# Side-chain replacements in an antibody Fv against a hydroxymethylglutaryl-CoA reductase

The target was a hydroxymethylglutaryl-CoA reductase sequence from a Chloroflexota bacterium, possibly a single domain of the protein.

Target sequence: MLLIPPALLSKLYVKGSLNCSPENSEFKLKNVLAPSTIIGFEKVEVDGAPYPLDKVLLSKKNSVRLAASVTPQAPFLLNINEEVKVTLEGLKLSPGFHRIALHLESKEVGEVEIPVEDTVWES

The site was mostly loop, spanning Leu2 to Pro5, Tyr13 to Gly16, Val32 to Pro35, and Ile80. Leu8 and Lys11 lay in helical structure, and Lys30, Asn81, Glu83 and Val109 in strands.

Starting Fv: VH: EVKLHQSGAELVNPGASVKISCKAPGYSFTSSWMEWVKQRPGHGLEWIGEIYPRSGRTNYNEKFKDKATFTADTSSNTAYMQLSSLTSDDSAVYYCAKDPFLYWGQGTTVTVSS VL: DIELTQSPSSMYASLGERVTITCKASQDIINFLNWFQQKPGKSPKTLIYHSDFLFDGVPSRFSGSGSGQDYSLIISSLEFEDMGIYYCLQIFTEPFTFGGGTKLELK

The predicted pose of the binder on its target:
């Protein structure tokens, strides 16, 4: 975990994309670092508390996957410059600053923690 | 394919300022960082810094923090770098790049007259 | 700051020859190293990213290898259009830094 600087991983987050609707919270990642074959999620944290992986959706142009369904046998490919929308179903975030962390494993680069830090504005 | 188009060559006086532009396709402009690079013979390539166009957030190489200022205009999908207090050491070719250094602009030559 | 040392600084090679250019980082950069080519008066063109991934549209005679501090760019069979200067770049930590370049000339 100490091998990849957090500042580098924070560049994956599409700044300003954290958005709350009445039902869900969502944000976008863009792979600007390295090709990644995601082979599993260890956990997702919201403001330091674990969030259920079976409520985390990964959306690309043509497909939607649960984070809980990502395994070495059924990986989630994210090529360079691809965007993925991450939806946390049932999560309602109050206005203010929030920190979300994705703990996942990439076949190519190993275990990574992707920080997502942003402010939710009143709607 | 991301095509970056930079403004044309500049011939400027010592002590003046110059502003270089870099235009990107709208679909890629706001979702990633724009990098700026200086190239001089004998000094190689140097990273000047970066801007995130959606938020205007910047990171500068310490060497250039008093020389360069980045801005972005999301309505025109154009990033800008202003160089201030020009000296002969600022004569160089300047590049913009995106995603991360995968796509490069054509370069802008700045010549500071003596 | 991470220093990238390229070797050689310049070289001559014949058409069809295998060419190897090296880049040594002053610390482990975990494959966050890119290679690009620059021809005289032209903008850089990306060849390799993340140590060994071929960028779209780049001929398959180009490849990259390495890990840790030691990285290589390989041209399996040199072609006339491969003349130019080759640079490595680390994007592991800020400030991002470049190698000094390797000038490749045909015999």
């Amino acid at each position: 975990m100490l091998l990849i600087p957090p500042a580098l991983l924070s560049k994956l987050y599409v700044k300003g994309s954290l958005n709350c609707s009445p039902e869900n919270s969502e944000f976008k990642l863009k792979n600007v670092l390295a090709p990644s074959t995601i082979i599993g999620f260890e956990k997702v944290e919201v403001d330091g508390a674990p969030y259920p992986l079976d409520k985390v959706l990964l959306s690309k142009k043509n497909s939607v996957r649960l984070a809980a369904s990502v395994t070495p046998q059924a990986p989630f490919l994210l090529n360079i410059n691809e965007e993925v929308k991450v939806t946390l179903e049932g999560l309602k975030l109050s206005p203010g600053f929030h920190r979300i962390a994705l703990h996942l494993e990439s076949k190519e680069v190993g275990e990574v923690e992707i920080p997502v830090e942003d402010t939710v504005w009143e709607s | 394919e991301v095509k970056l188009h930079q403004s044309g060559a500049e011939l400027v006086n010592p002590g003046a300022s110059v502003k270089i532009s870099c235009k990107a396709p709208g679909y890629s402009f706001t979702s990633s960082w724009m990098e700026w690079v200086k190239q001089r013979p004998g000094h190689g390539l140097e990273w000047i810094g970066e801007i995130y166009p959606r938020s205007g957030r910047t990171n500068y190489n310490e060497k250039f923090k008093d020389k360069a200022t980045f801005t972005a205009d999301t309505s025109s999908n154009t990033a800008y770098m202003q160089l201030s207090s020009l000296t002969s050491d600022d004569s160089a070719v300047y590049y913009c790049a995106k995603d991360p250094f995968l796509y490069w602009g054509q370069g802008t030559t700045v010549t500071v007259s003596s | 700051d991470i220093e990238l040392t390229q070797s050689p600084s310049s070289m001559y090679a014949s058409l069809g020859e295998r060419v190897t250019i090296t880049c040594k980082a002053s610390q482990d950069i975990i494959n966050f190293l890119n290679w690009f080519q620059q021809k005289p008066g032209k903008s850089p063109k990306t060849l390799i990213y993340h140590s060994d991934f071929l960028f779209d549209g780049v001929p398959s005679r180009f490849s990259g290898s390495g890990s840790g501090q030691d990285y290589s760019l390989i041209i399996s069979s040199l072609e006339f259009e491969d003349m130019g200067i080759y640079y490595c770049l680390q994007i592991f930590t800020e400030p991002f830094t470049f190698g000094g370049g390797t000038k490749l000339e045909l015999k």

Numbering runs sequentially along each chain. Antibody residues are marked VH or VL, and unmarked residues belong to the target. All structures and effects were computed, and none was measured experimentally. Each design was built on and compared with the working design, the best one up to that point.

## VH P100L

Replacing VH Pro100 in CDR-H3 with leucine strengthened the modelled interaction. The proline had rested against Val32, whereas leucine also reached Leu33 and Lys11. Its longer hydrophobic side chain probably filled this patch more completely. Next door, VH Asp99 shifted its packing from Asn81 to Val32. The leucine entered the working design.

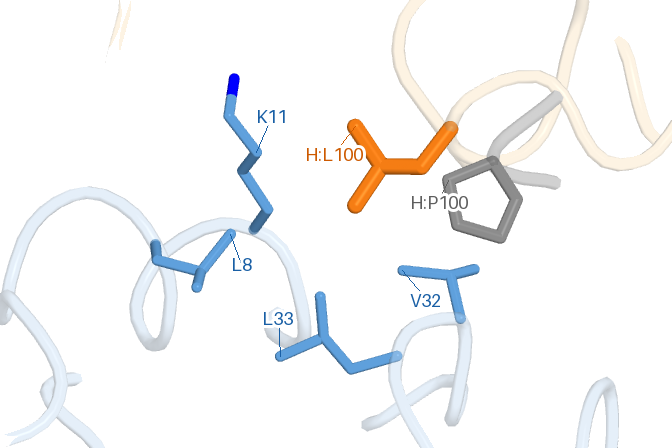
VH P100L beside Leu8, Lys11, Val32 and Leu33, with the old side chain gray, the new one orange and target residues blue. Throughout, dashed lines are the polar contacts of just the one model drawn; the description keeps to bonds found in a majority of the models.

## VL I91H and VL F92Y

With I91H and F92Y together in CDR-L3, predicted affinity fell. VL His91, like the isoleucine, only grazed Leu8 and Leu33. VL Tyr92 still met Pro5 but lacked the phenylalanine's contact with Leu2. The salt bridge from VL Glu94 to Lys11 also disappeared, as did the contact of VL Ile30 with Ile4. Added polarity may have suited this hydrophobic surface poorly, but neither replacement could be blamed individually. Both were dropped.

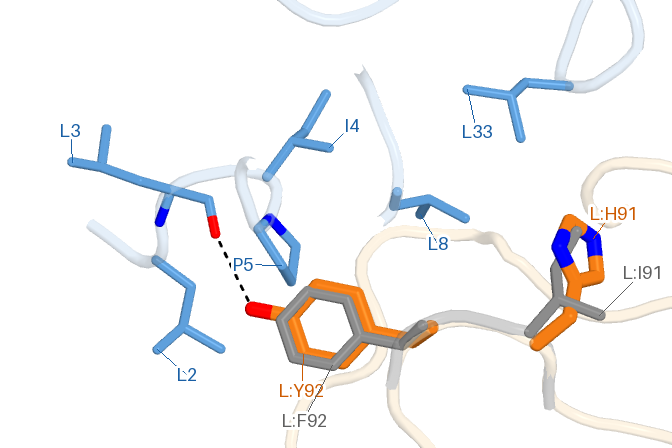
VL I91H and F92Y near Leu2 to Pro5, Leu8 and Leu33.

## VH W33P

Proline in place of VH Trp33 in CDR-H1 weakened predicted binding. The tryptophan had lain against Lys11, and proline made no lasting target contact. VH Tyr52 moved its hydrogen bond from the Lys15 backbone to Lys11, and VL Phe96 also met Lys11, while VL Phe92 lost Leu2. These adjustments apparently could not substitute for a broad ring against the lysine, so the tryptophan stayed.

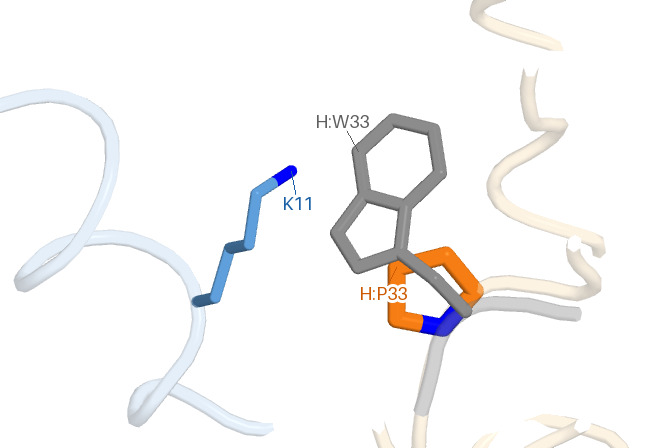
VH W33P next to Lys11.

## VL I30W

The modelled interaction became weaker when VL Ile30 in CDR-L1 was changed to tryptophan. Isoleucine had touched Leu2 and Ile4, but the larger ring retained only Leu2, and both VL Asp28 and VL Phe92 lost hold of that residue. The bulk probably disturbed the fit around the target's N-terminus. The replacement was discarded.

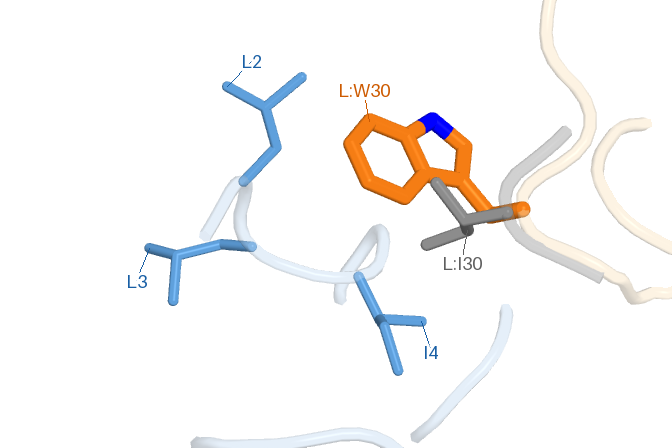
VL I30W alongside Leu2, Leu3 and Ile4.

## VL F53E

Glutamate at VL position 53 in CDR-L2 left predicted affinity about the same. It sat against Pro35 as the phenylalanine had, and VL His50 gained a contact there too. An aromatic ring seemed dispensable, but the working design kept it.

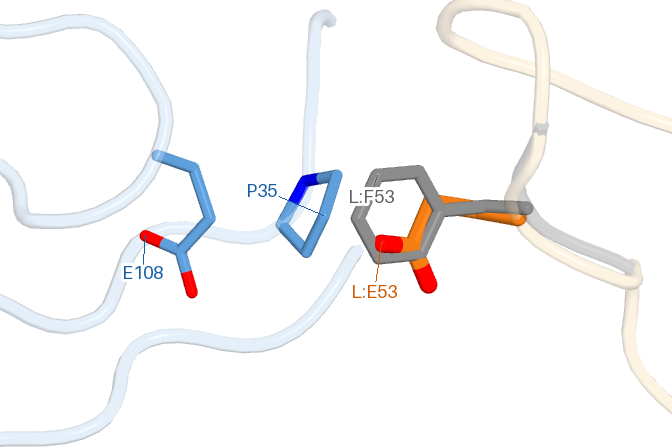
VL F53E with Pro35 and Glu108.

## VL F53R

Arginine at the same position also made little difference to predicted binding and was not adopted. It too leaned on Pro35. Since either charge was tolerated, the contact probably needed little more than the carbon portion of a side chain.

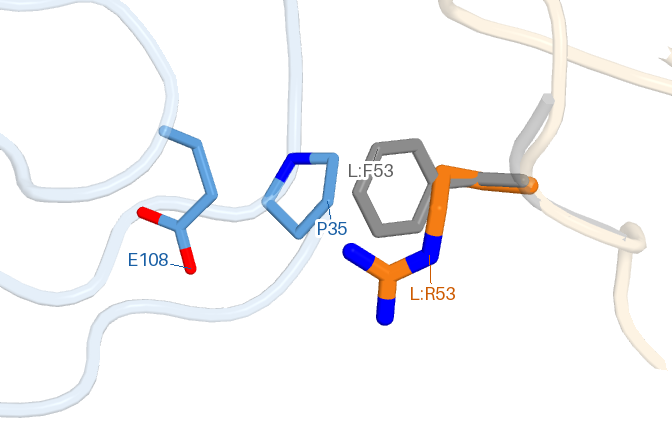
VL F53R with Pro35 and Glu108.

## VL I91V

Shortening VL Ile91 to valine left the modelled interaction essentially unchanged. Valine brushed Leu8 but no longer Leu33, and VH Leu100 lost its contact with Val32. The isoleucine's contacts had been marginal, which may explain why a methyl group mattered so little. Isoleucine was retained.

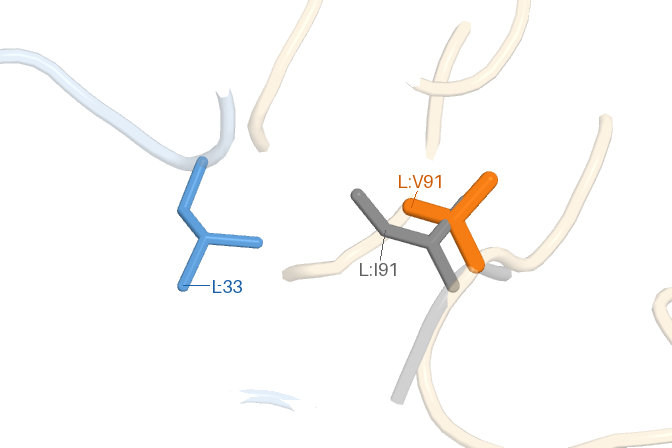
VL I91V near Leu33.

## VH Y52Q

Predicted affinity rose when glutamine replaced VH Tyr52 in CDR-H2. Glutamine still lay against Lys15 but gave up the tyrosine's hydrogen bond to that residue's backbone. Meanwhile, VH Arg54 and VH Ser55 came into contact with Lys15. The slimmer side chain may have let the loop settle around the lysine, outweighing the lost bond. This replacement was carried forward.

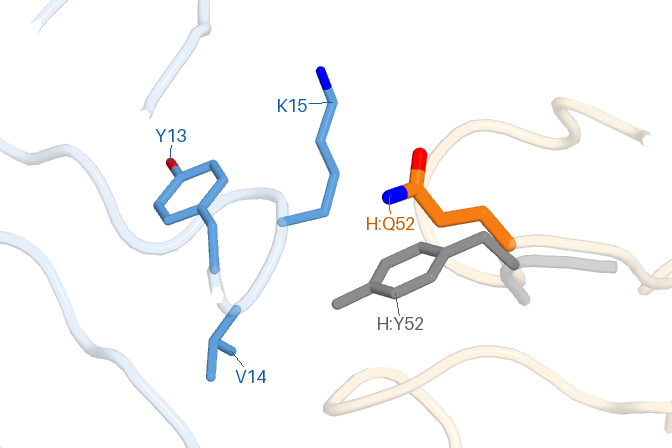
VH Y52Q beside Tyr13, Val14 and Lys15.

## VH Y103L

Changing VH Tyr103 in CDR-H3 to leucine made predicted binding much weaker. Tyrosine had both touched Asn81 and hydrogen-bonded to it, whereas leucine, shorter and without a polar group, held no stable contact. The hydrogen bond from VH Ser31 to Lys30 vanished, VH Lys98 approached the like-charged Lys30, and contacts with Lys15 and Ala34 were lost. New hydrogen bonds to the Lys11 and Gly16 backbones evidently did not compensate, and the tyrosine remained.

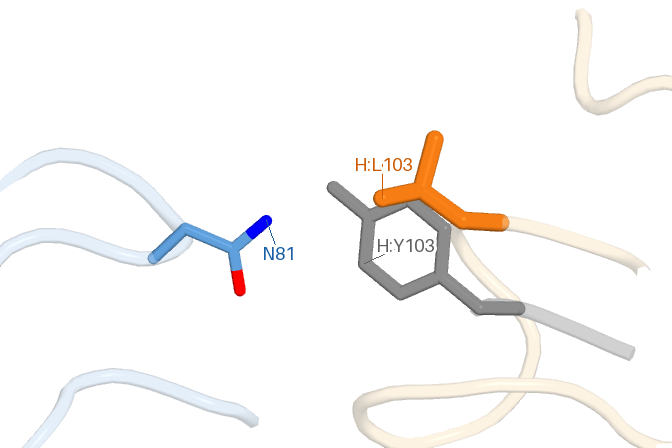
VH Y103L next to Asn81.

## VH T30S

Serine in place of VH Thr30 in CDR-H1 caused a large fall in predicted affinity. Threonine had only skimmed Val14 and Lys15, and serine made no persistent contact. The neighbouring VH Ser31 lost its hydrogen bond to Lys30, so the threonine may have helped position the loop. The contacts alone did not explain so large an effect. Threonine was kept.

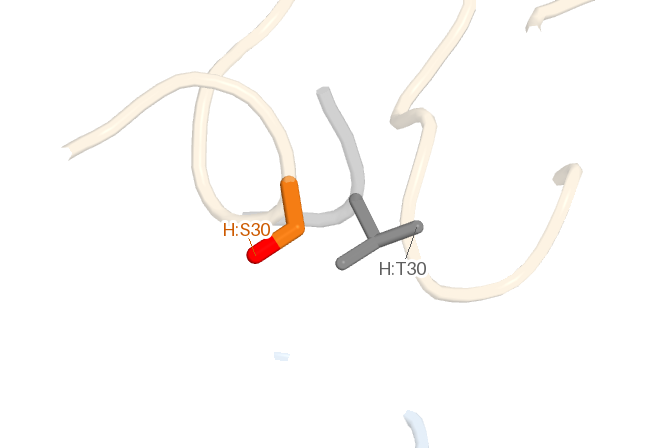
VH T30S, with no target residue close enough to be drawn.

## VL Y49R

The framework replacement VL Y49R gave a stronger modelled interaction. Tyrosine had covered Ala34, Pro35 and Ile80. Arginine kept only Ile80 among these, but it hydrogen-bonded to the Val32 backbone. In addition, VL Phe53 reached Ile80 and VH Arg54 reached Gly16. Arginine probably suited the spot by combining a carbon chain for packing with a hydrogen-bond donor at its tip. It joined the working design.

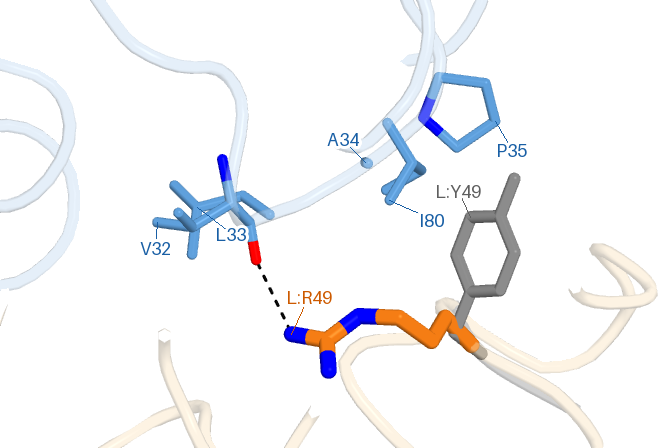
VL Y49R among Val32, Leu33, Ala34, Pro35 and Ile80.

## VH D99R

When VH Asp99 in CDR-H3 became arginine, the modelled interaction weakened sharply. Aspartate had formed a salt bridge with Lys30. Arginine touched Lys30 and Val32, but set a positive charge beside the lysine, the likely cause of the decline. VH Ser31 traded its hydrogen bond with Lys30 for a backbone bond with Lys15, and Leu33 passed from VH Leu100 to VL Phe32. The aspartate stayed.

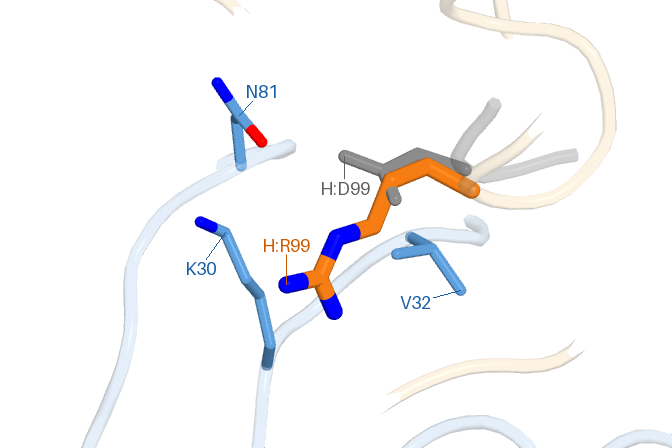
VH D99R with Lys30, Val32 and Asn81.

## VH R54G

Predicted binding was weaker with glycine replacing VH Arg54 in CDR-H2. The arginine's contacts with Lys15 and Gly16 disappeared, and VH Leu100 lost Leu33. VH Ser31 touched Val14 but again lost its bond to Lys30, which VH Lys98 approached. Despite sharing the charge of Lys15, the arginine apparently supplied useful packing, and it was retained.

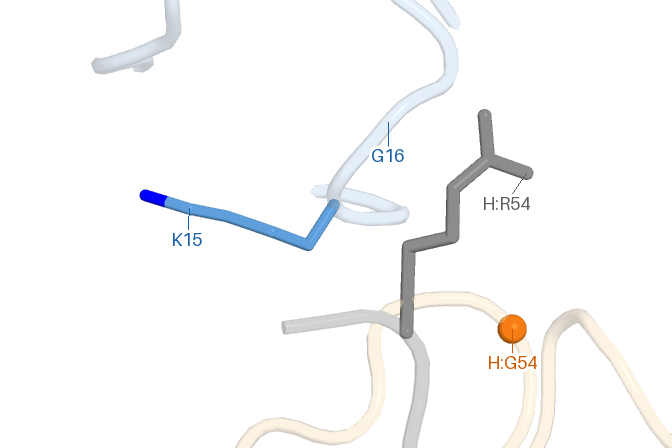
VH R54G beside Lys15 and Gly16.

## VH R57E and VL I30L

Combining R57E in CDR-H2 with I30L in CDR-L1 raised predicted affinity. VL Leu30 contacted Leu2 and Leu3, where isoleucine by then touched only Leu2. Neither arginine nor glutamate at VH position 57 held a steady contact, although the arginine had been near Lys15 in the starting design. Better packing, a more favourable charge near a lysine-rich surface, or both could have contributed. The replacements were not tested separately, and both were kept.

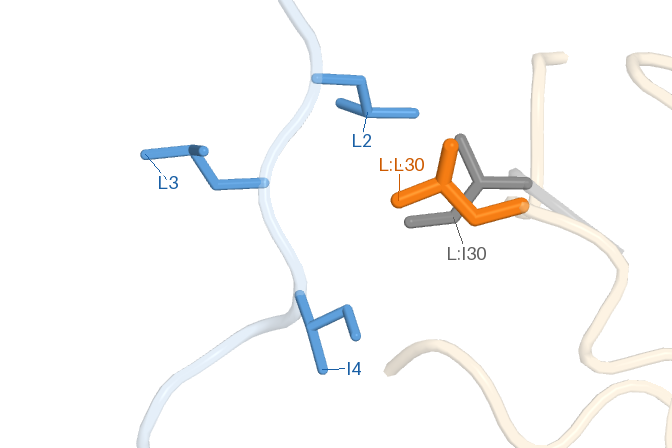
VL I30L alongside Leu2, Leu3 and Ile4.

## The resulting Fv

The best design carried VH Y52Q, R57E and P100L with VL I30L and Y49R. Its predicted binding was much stronger than that of the starting Fv, and its interface was modelled with confidence.

Final Fv: VH: EVKLHQSGAELVNPGASVKISCKAPGYSFTSSWMEWVKQRPGHGLEWIGEIQPRSGETNYNEKFKDKATFTADTSSNTAYMQLSSLTSDDSAVYYCAKDLFLYWGQGTTVTVSS VL: DIELTQSPSSMYASLGERVTITCKASQDILNFLNWFQQKPGKSPKTLIRHSDFLFDGVPSRFSGSGSGQDYSLIISSLEFEDMGIYYCLQIFTEPFTFGGGTKLELK

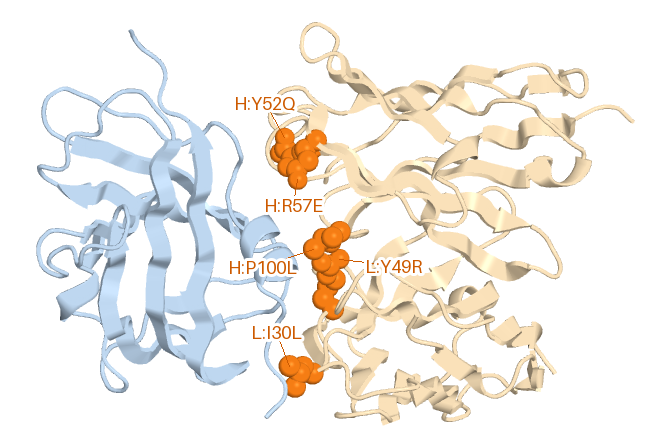
The final complex, with the target pale blue, the Fv pale orange and the replaced side chains as orange spheres.

## What the target wants from a binder

The predictions favoured acidic partners for the target's lysines: VH Asp99 for Lys30, and VH Glu50 and VL Glu94 for Lys11, with the VH Trp33 ring alongside. Around Lys15 they favoured packing by VH Gln52, Arg54 and Ser55. Hydrogen-bonding side chains suited Asn81 (VH Tyr103), the Val32 backbone (VL Arg49) and Lys30 (VH Ser31). Every design that lost this last bond had weaker predicted binding.

The hydrophobic patches suited moderately sized aliphatic residues, with VH Leu100 at Val32 and Leu33 and VL Leu30 near Leu2, flanked by VL Phe32 and Phe92. VL position 53 tolerated either charge, and VL position 91 tolerated valine.

The predictions argued against positive charge facing Lys30, tryptophan at VL position 30, and histidine and tyrosine together at VL positions 91 and 92. They also disfavoured the smaller side chains tried at VH positions 30, 33, 54 and 103.